Designing a minibinder against a flatworm BolA-like protein 3

The starting design is an 82-residue minibinder with no confidently modelled position on its target, BolA-like protein 3 from Platyhelminthes. None of the binders here has been made or tested, and all structures and binding effects are predictions.

Target sequence: MFMPVFGKKPCNIALFARLLATVGETRLTKILAKTFVKARLIEVSDVSGGCGAMYKIRIESEDFGGMSVLSQHRAVKEALKSEIKDMHGLTISTKY

Starting binder sequence: GNIILILIDENGNERERSLDDVIDEILEEYKSEYSEEELEELRESIRKMLISKGYSDGKKVDEDELYAFIDTYILFPAFKKN

Computed backbone of the complex, before any changes:
Amino acid sequence: MFMPVFGKKPCNIALFARLLATVGETRLTKILAKTFVKARLIEVSDVSGGCGAMYKIRIESEDFGGMSVLSQHRAVKEALKSEIKDMHGLTISTKY
Amino acid sequence: GNIILILIDENGNERERSLDDVIDEILEEYKSEYSEEELEELRESIRKMLISKGYSDGKKVDEDELYAFIDTYILFPAFKKN
Repeated sequence: MFMPVFGKKPCNIALFARLLATVGETRLTKILAKTFVKARLIEVSDVSGGCGAMYKIRIESEDFGGMSVLSQHRAVKEALKSEIKDMHGLTISTKY
Repeated sequence: GNIILILIDENGNERERSLDDVIDEILEEYKSEYSEEELEELRESIRKMLISKGYSDGKKVDEDELYAFIDTYILFPAFKKN
């Protein structure tokens, strides 16, 4: 019987290498890239030690043209609405 | 006491708004998602959080950024963390 190779890790796992993305970071980045097709920058950082509980998200995109910052953040939240339910914290930064 | 912020709009114009009025304006969009008791708890949580981050009488802040910050904070209310 096989087990997923260590899929559950303690929240205080040592800092990930700066060059490695978590599964959660990759998943959220793919969702955002599909939504914000004109994005110049999408950065997703798990700030909960790899547990997927807390994220910082930064998006710079022409898709935000003519939008208030509030509207930009709401668009990000709408794109991630099914993912947010599993989070405990989120910080969003957007730029047109 | 009342905390009066100086909000800077997209055109650089300044206007005074009470901290509580800003919070209530944003919570208006969530009145269908929360009970009155939950809204009051959320209002107090937001107020305490803003004060702890240095929002004080006369502070100048970008209006859109303040509204967006509060709108995201609402996603994780304390009364759902039990």

Each mutant is built on the best design so far and compared with it. Substitutions are always in the binder, and residues of the other chain are marked as the target's.

1. D64Y/L75H, both in binder helix 3, is predicted to bind more weakly than the starting design. An acid becomes a large aromatic residue, and a hydrophobic side chain becomes a polar ring. Neither design settles convincingly on the target, so there are no reliable contacts to explain the difference. The starting design stays.

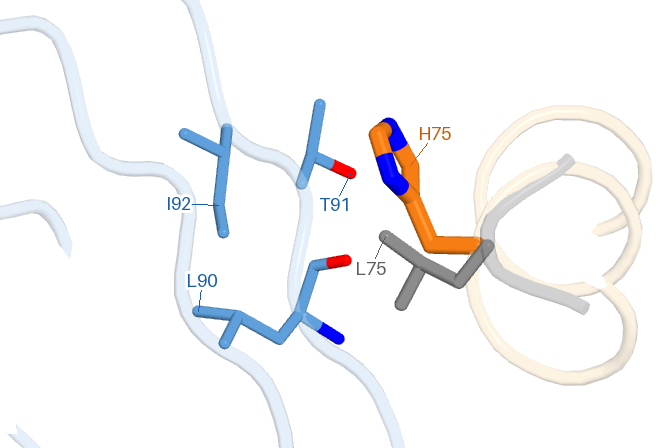
L75H near target L90, T91 and I92, with the old binder laid onto the new pose; the old side chain is gray, the new one orange and the target's residues blue. In every panel, a dashed line is a polar contact in that particular model; the discussion ignores those that don't recur across predictions.

2. With E10S/N82Q, predicted binding is weaker. The first substitution removes a charge from a loop, and the second lengthens the amide at the binder's C-terminus. The placement is still uncertain, leaving no structural explanation, and the mutant is set aside.

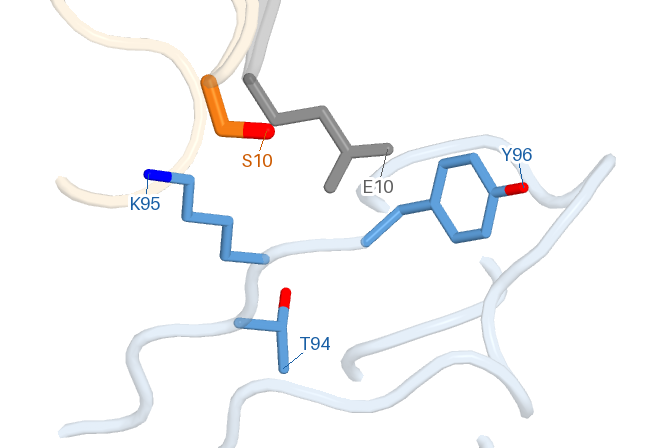
E10S near target T94, K95 and Y96, with the old binder laid onto the new pose.

3. E10S/D64N is predicted to bind much more tightly. The binder now takes up a definite position. S10 rests against target K95, while N64 in helix 3 packs against target S93 and T94 and hydrogen-bonds to target H73 and T94, including the backbone of T94. An asparagine amide can donate hydrogen bonds as well as accept them, which plausibly suits the exposed edge of a strand better than an aspartate does. E10S did not secure a pose in mutant 2, which points toward N64, but neither substitution is tried alone. Both are carried forward.

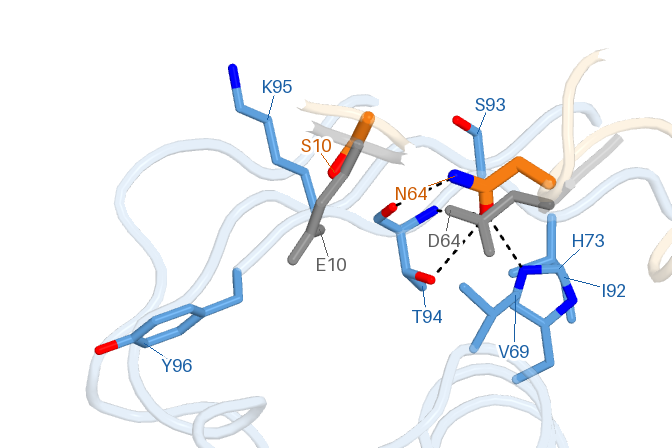
E10S and D64N with target H73, S93, T94 and K95, the old binder laid onto the new pose.

4. D71A/F76L is expected to reduce affinity sharply. In the best design so far, D71 of helix 3 forms a salt bridge with target K77, and F76, in the following loop, lies across target I84, M87, H88, G89 and L90. Alanine cannot pair with a charge, and leucine lacks the broad, flat face of a phenyl ring. The mutant has no dependable pose, and either loss could be responsible. Neither substitution is kept.

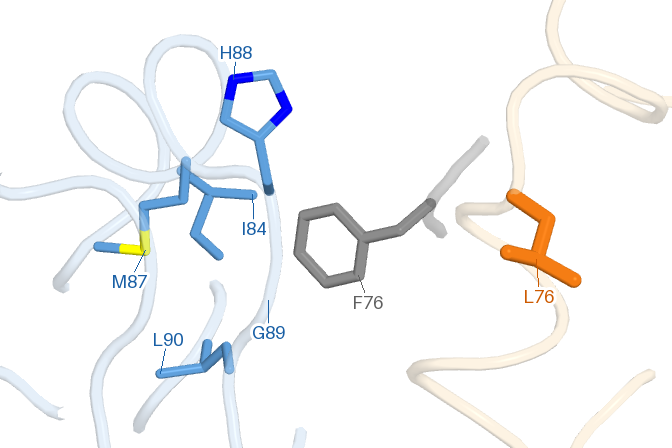
F76L beside target I84, M87, H88, G89 and L90, with the mutant laid onto the earlier design's pose.

5. For Y30R/Y67F, the modelled interface deteriorates greatly. Y30 in helix 1 had donated or accepted a hydrogen bond at target K77; R30 instead brings a positive charge close to that lysine. F67 in helix 3 still packs against target V69 and L70, as the tyrosine did. Repulsion between like charges is the likelier cause, although a cost from losing the Y67 hydroxyl cannot be excluded. Both tyrosines stay.

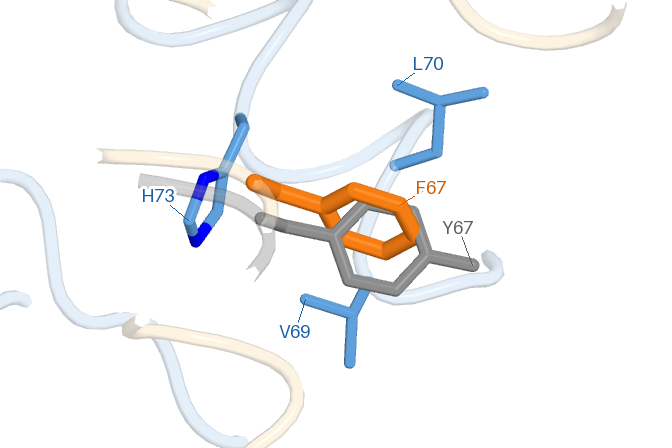
Y67F with target V69, L70 and H73.

6. With D71T/T72N, two neighbours in helix 3, predicted binding is stronger. T71 gives up the salt bridge and only grazes target K77, while binder L75 now packs against that lysine. N72 hydrogen-bonds to the backbone of target L90, as T72 did. The contacts do not clearly account for the gain, but they show that this salt bridge is dispensable, at least alongside N72. This mutant becomes the best design so far.

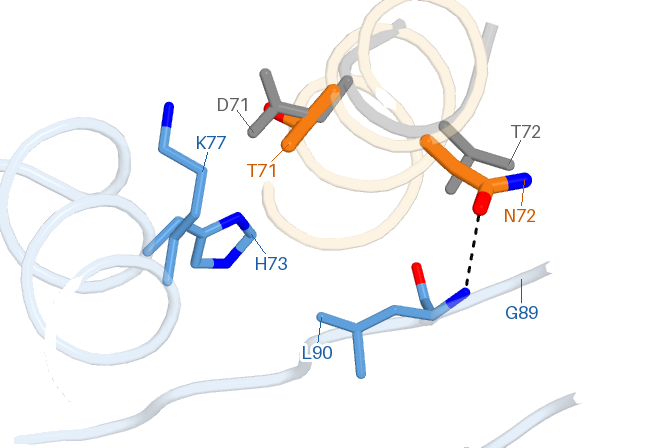
D71T and T72N with target H73, K77, G89 and L90.

7. S10D/A68L is predicted to bind far more weakly. Before the change, S10 lies against target K95, and A68 in helix 3 makes only glancing contact with target H73, T91 and I92. Afterwards the binder cannot be placed with confidence. Leucine may fit poorly against the strand, or an acid may be unwelcome at position 10 despite the nearby lysine; the designs with E10 also lacked a firm pose. The two effects cannot be separated, and the mutant is dropped.

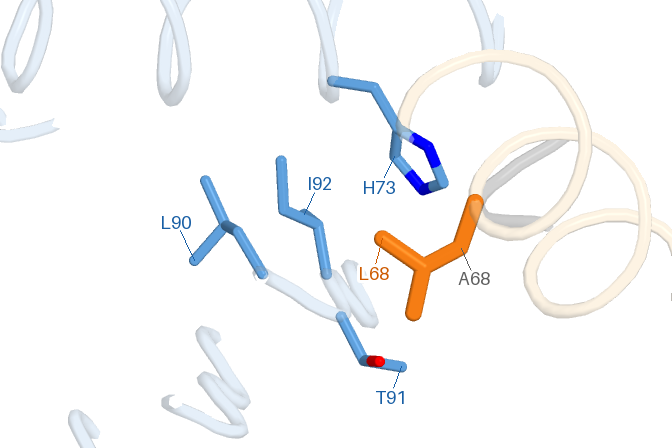
A68L near target H73, L90, T91 and I92, with the mutant laid onto the earlier design's pose.

8. Y67N/A68Y is expected to reduce affinity greatly. In effect, the aromatic ring moves one step along helix 3. N67 touches target H73 but no longer covers the hydrophobic target residues V69 and L70, and Y68 presses on target L90 and T91. The binder shifts, and its Y30 and L75 both lose their contacts with target K77. A reasonable reading is that the ring is useful at 67 and too bulky at 68. The best design so far is unchanged.

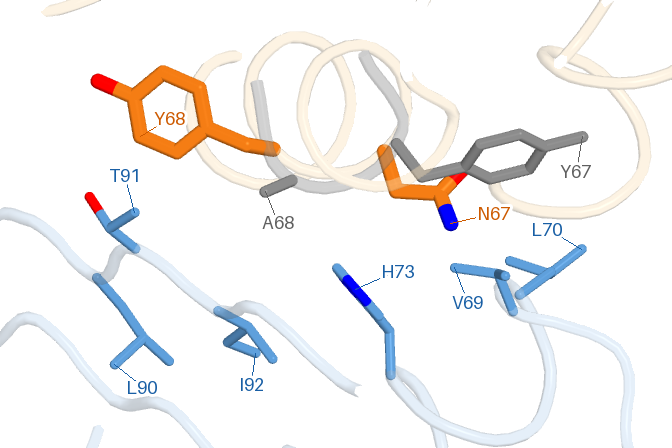
Y67N and A68Y with target V69, L70, H73, L90, T91 and I92.

9. Predicted binding is much weaker for Y30Q/N72L. The substitutions alter two hydrogen-bonding residues: Y30, which reaches target K77, and N72, which reaches the backbone of target L90. No reliable pose remains. A leucine side chain cannot hydrogen-bond and could leave that backbone without a partner, though the shorter reach of Q30 may also contribute. Neither is retained.

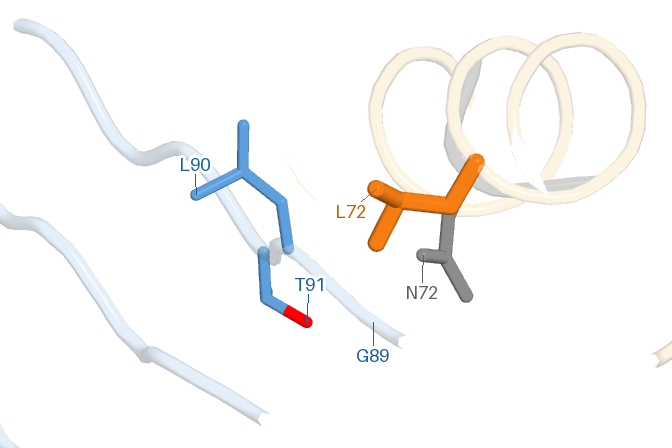
N72L near target G89, L90 and T91, with the mutant laid onto the earlier design's pose.

10. With E29D/A68N, the modelled interface improves. In helix 1, E29 formed salt bridges with target R74 and K77; the shorter D29 keeps only the one with R74. N68 packs against target T91 and I92 and hydrogen-bonds to the backbone of I92, which the alanine side chain could not do. Further along, binder S10 gains a hydrogen bond to the backbone of target T94, and binder N11 packs against target K95 and bonds to the backbone of target Y96. Binder Y30 loses its hydrogen bond to target K77, and binder L75 its packing there. Fuller hydrogen bonding along the strand probably outweighs these losses, with N64, N68 and N72 forming a row on one face of helix 3. Both substitutions are carried forward.

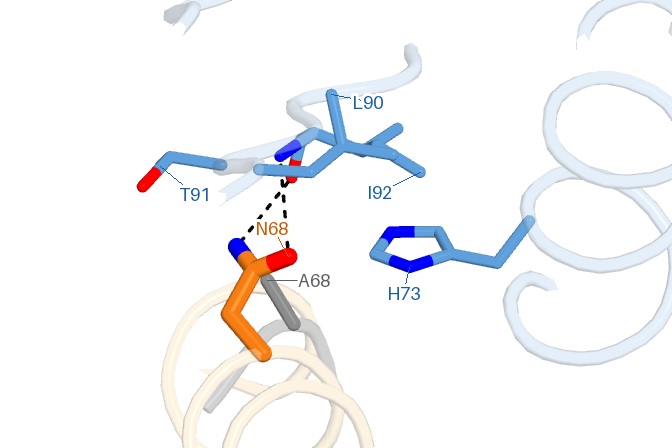
A68N with target H73, L90, T91 and I92.

11. V22F/T71D is predicted to bind more weakly. V22 in helix 1 had no persistent contact, whereas F22 reaches target L70. T71, which by now hydrogen-bonds to target K77, gives way to an aspartate that restores the salt bridge, and binder Y30 bonds to that lysine again. However, binder Y67 loses contact with target V69, and binder F76 with target I84. The additions may come at the expense of how these two rings sit. V22 and T71 stay.

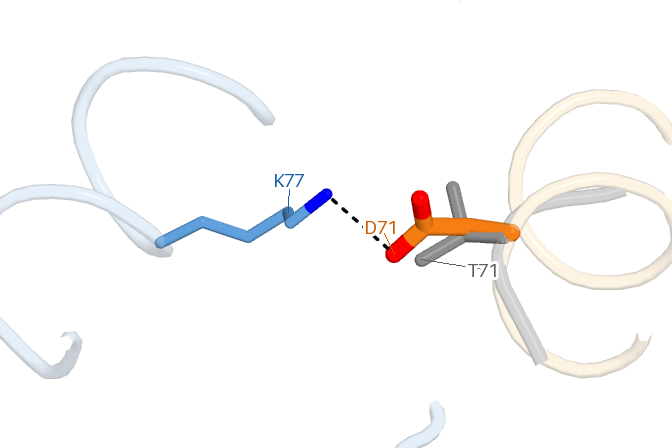
T71D with target K77.

12. N68S/T71D is expected to reduce affinity. S68 keeps the hydrogen bond to the backbone of target I92 and the packing against target T91, but no longer packs against I92. D71 again pairs with target K77, while binder N11 loses its hold on target K95 and Y96. The smaller serine may fill its site less well. This is also another case in which a salt bridge from position 71 brings no net gain, and the mutant is discarded.

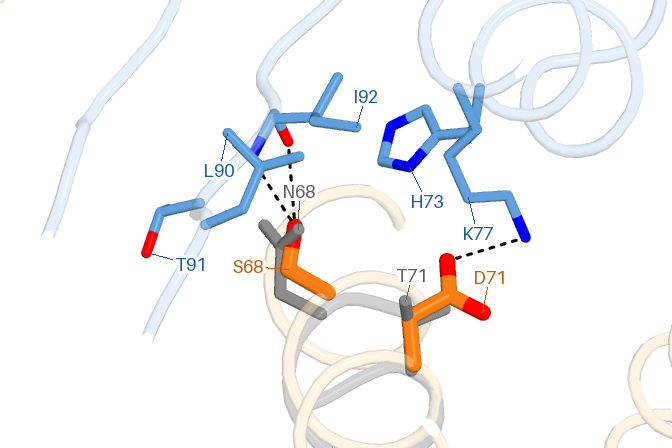
N68S and T71D with target H73, K77, L90, T91 and I92.

13. For S10H/I26W, predicted binding is weaker. H10 still touches target K95 but lacks the serine's hydrogen bond to the backbone of target T94. W26 in helix 1 packs against target L70, as the isoleucine did, so its extra bulk finds no new partner. Binder N11 lets go of target K95 and Y96, and binder T71 no longer packs against target K77. The larger side chains may hinder a close fit, and neither is kept.

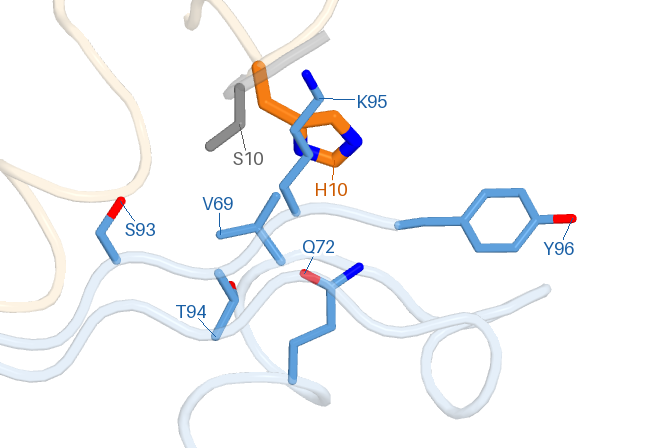
S10H with target S93, T94, K95 and Y96 among the surrounding residues.

14. The modelled interface deteriorates severely with N72M/F76L. N72 had bonded to the backbone of target L90, and F76 had covered target I84 and M87 through L90; neither replacement keeps a lasting contact. The loss spreads to binder D29 packing on target R74, binder N64 packing on target H73, and the hydrogen bond from binder T71 to target K77. Together with mutants 4 and 9, this suggests that positions 72 and 76 help anchor the binder, though neither is changed alone. The best design so far stands.

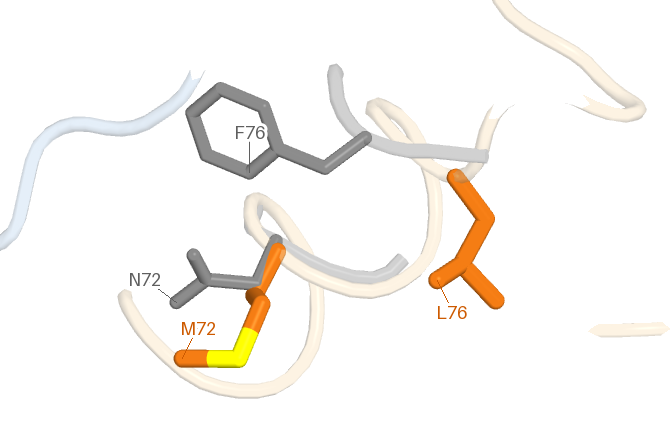
N72M and F76L, with the old binder laid onto the new pose and no target residue near enough to draw.

15. E25T/F76Y leaves predicted binding about the same. In helix 1, T25 preserves both the packing against target L70 and the hydrogen bond from the binder's backbone to target R74, so neither contact needs the glutamate's charge. Y76 still covers target M87, H88 and G89, and exchanges packing on target I84 and L90 for a hydrogen bond to the backbone of I84. Keeping an aromatic ring seems to preserve most of this position's role. With no clear gain, E25 and F76 remain.

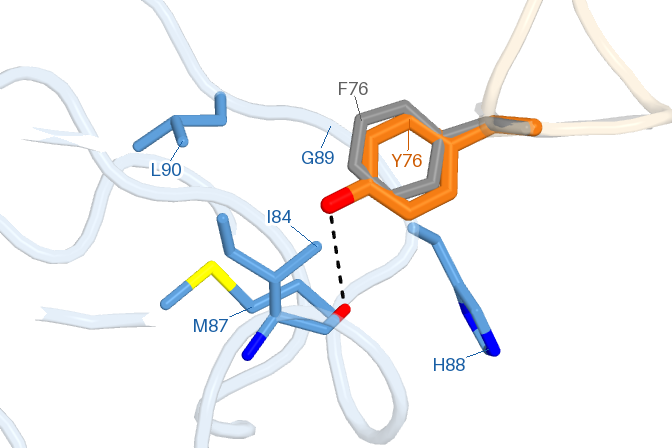
F76Y with target I84, M87, H88, G89 and L90.

16. D29E/N68T is predicted to bind more weakly. E29 regains its second salt bridge, with target K77, and binder Y30 recovers its hydrogen bond to the same lysine. T68, like serine earlier, bonds to the backbone of target I92 and touches target T91 without packing against I92. Binder N11 again loses target K95 and Y96. Extra contacts with target K77 apparently fail to make up for a looser fit along the strand, so D29 and N68 stay.

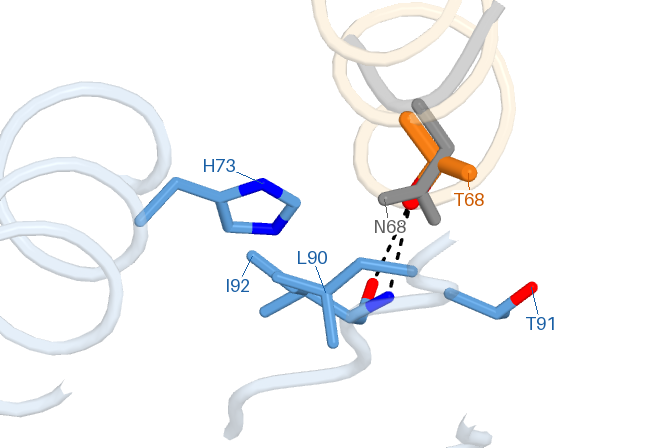
N68T with target H73, L90, T91 and I92.

17. With E25D/D29P, predicted binding is weaker. D25 keeps the packing against target L70 and the backbone hydrogen bond to target R74. P29 still touches that arginine but cannot form a salt bridge, and proline, lacking a backbone NH, may also disturb helix 1. The contacts of binder N11 with target K95 and Y96 disappear too. Position 29 is the more evident suspect, and the mutant is not adopted.

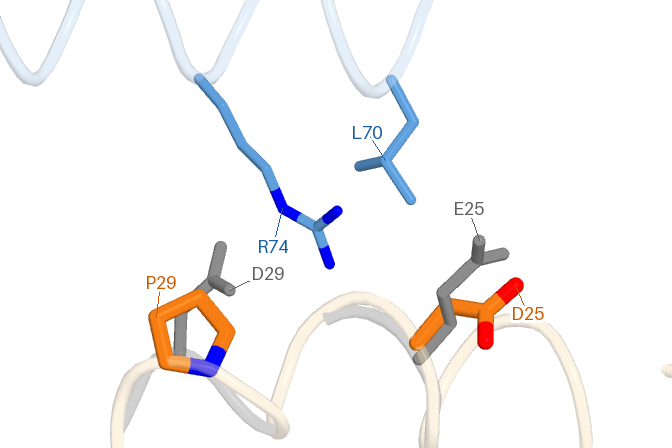
E25D and D29P with target L70 and R74.

18. E25D/E63K is expected to reduce affinity by a wide margin. This time D25 keeps its backbone hydrogen bond to target R74 but loses contact with target L70. K63 in helix 3 packs against target V69, as the glutamate did. Binder N11 loses target K95 and Y96, and binder T71 its hydrogen bond to target K77. Since E25D was less damaging in mutant 17, the charge reversal may be poorly tolerated at a site with several basic residues, although no direct repulsion is seen. Both glutamates stay.

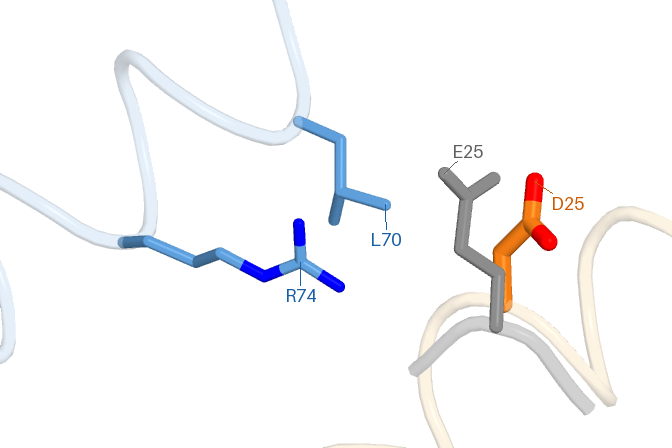
E25D with target L70 and R74.

19. For S10T/Y30E, the modelled interface deteriorates. T10 packs against target K95 but, despite its hydroxyl, does not bond to the backbone of target T94. Y30 had only brushed target K77, and E30 finds no steady partner, so no salt bridge results. Binder L75 gains contact with target I84, but binder N11 loses target K95 and Y96, and binder N64 loses target S93. Threonine's extra methyl may unsettle the loop, though N11 also detaches in several mutants that keep S10. Neither substitution is carried forward.

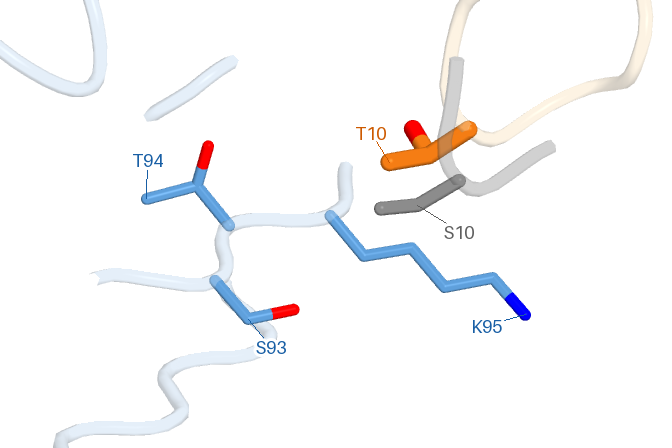
S10T with target S93, T94 and K95.

The best design overall is mutant 10, which differs from the start by E10S/E29D/D64N/A68N/D71T/T72N. Its interface is confidently modelled, and it is predicted to bind much more tightly than the starting design.

Final binder sequence: GNIILILIDSNGNERERSLDDVIDEILEDYKSEYSEEELEELRESIRKMLISKGYSDGKKVDENELYNFITNYILFPAFKKN

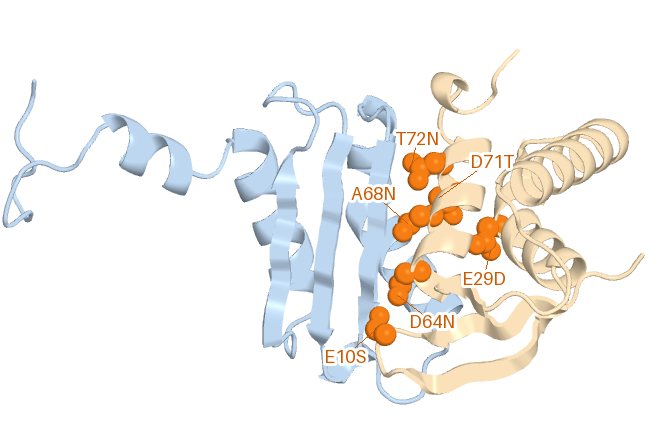
The whole final complex, with the target pale blue, the binder pale orange and the side chains that differ from the start as orange spheres.

What the predictions favor on this target is, first, compact polar side chains along the backbone from target L90 to Y96. Binder N72, N68 and N64 hydrogen-bond to target L90, I92 and T94 respectively, and binder S10 and N11 extend the series to target T94 and Y96. Hydrophobic and aromatic packing flanks this row. Binder F76, or a tyrosine in its place, covers the target loop around M87 and H88, with binder F79 against target M54 and G89. Binder Y67 and I26 cover target L70, while Y67 and binder E63 meet target V69. At the target's basic helix, the favored design pairs a short acid at binder position 29 with target R74 and a neutral threonine at 71 with target K77.

Because the substitutions come in pairs, the cautions are inferences. The predictions argue against bulky side chains at binder positions 10 and 68, nonpolar ones at 72, loss of the ring at 67 or 76, proline at 29, and positive charge at 30 or 63. They also give no reason to trade a close fit along the strand for additional salt bridges to target K77.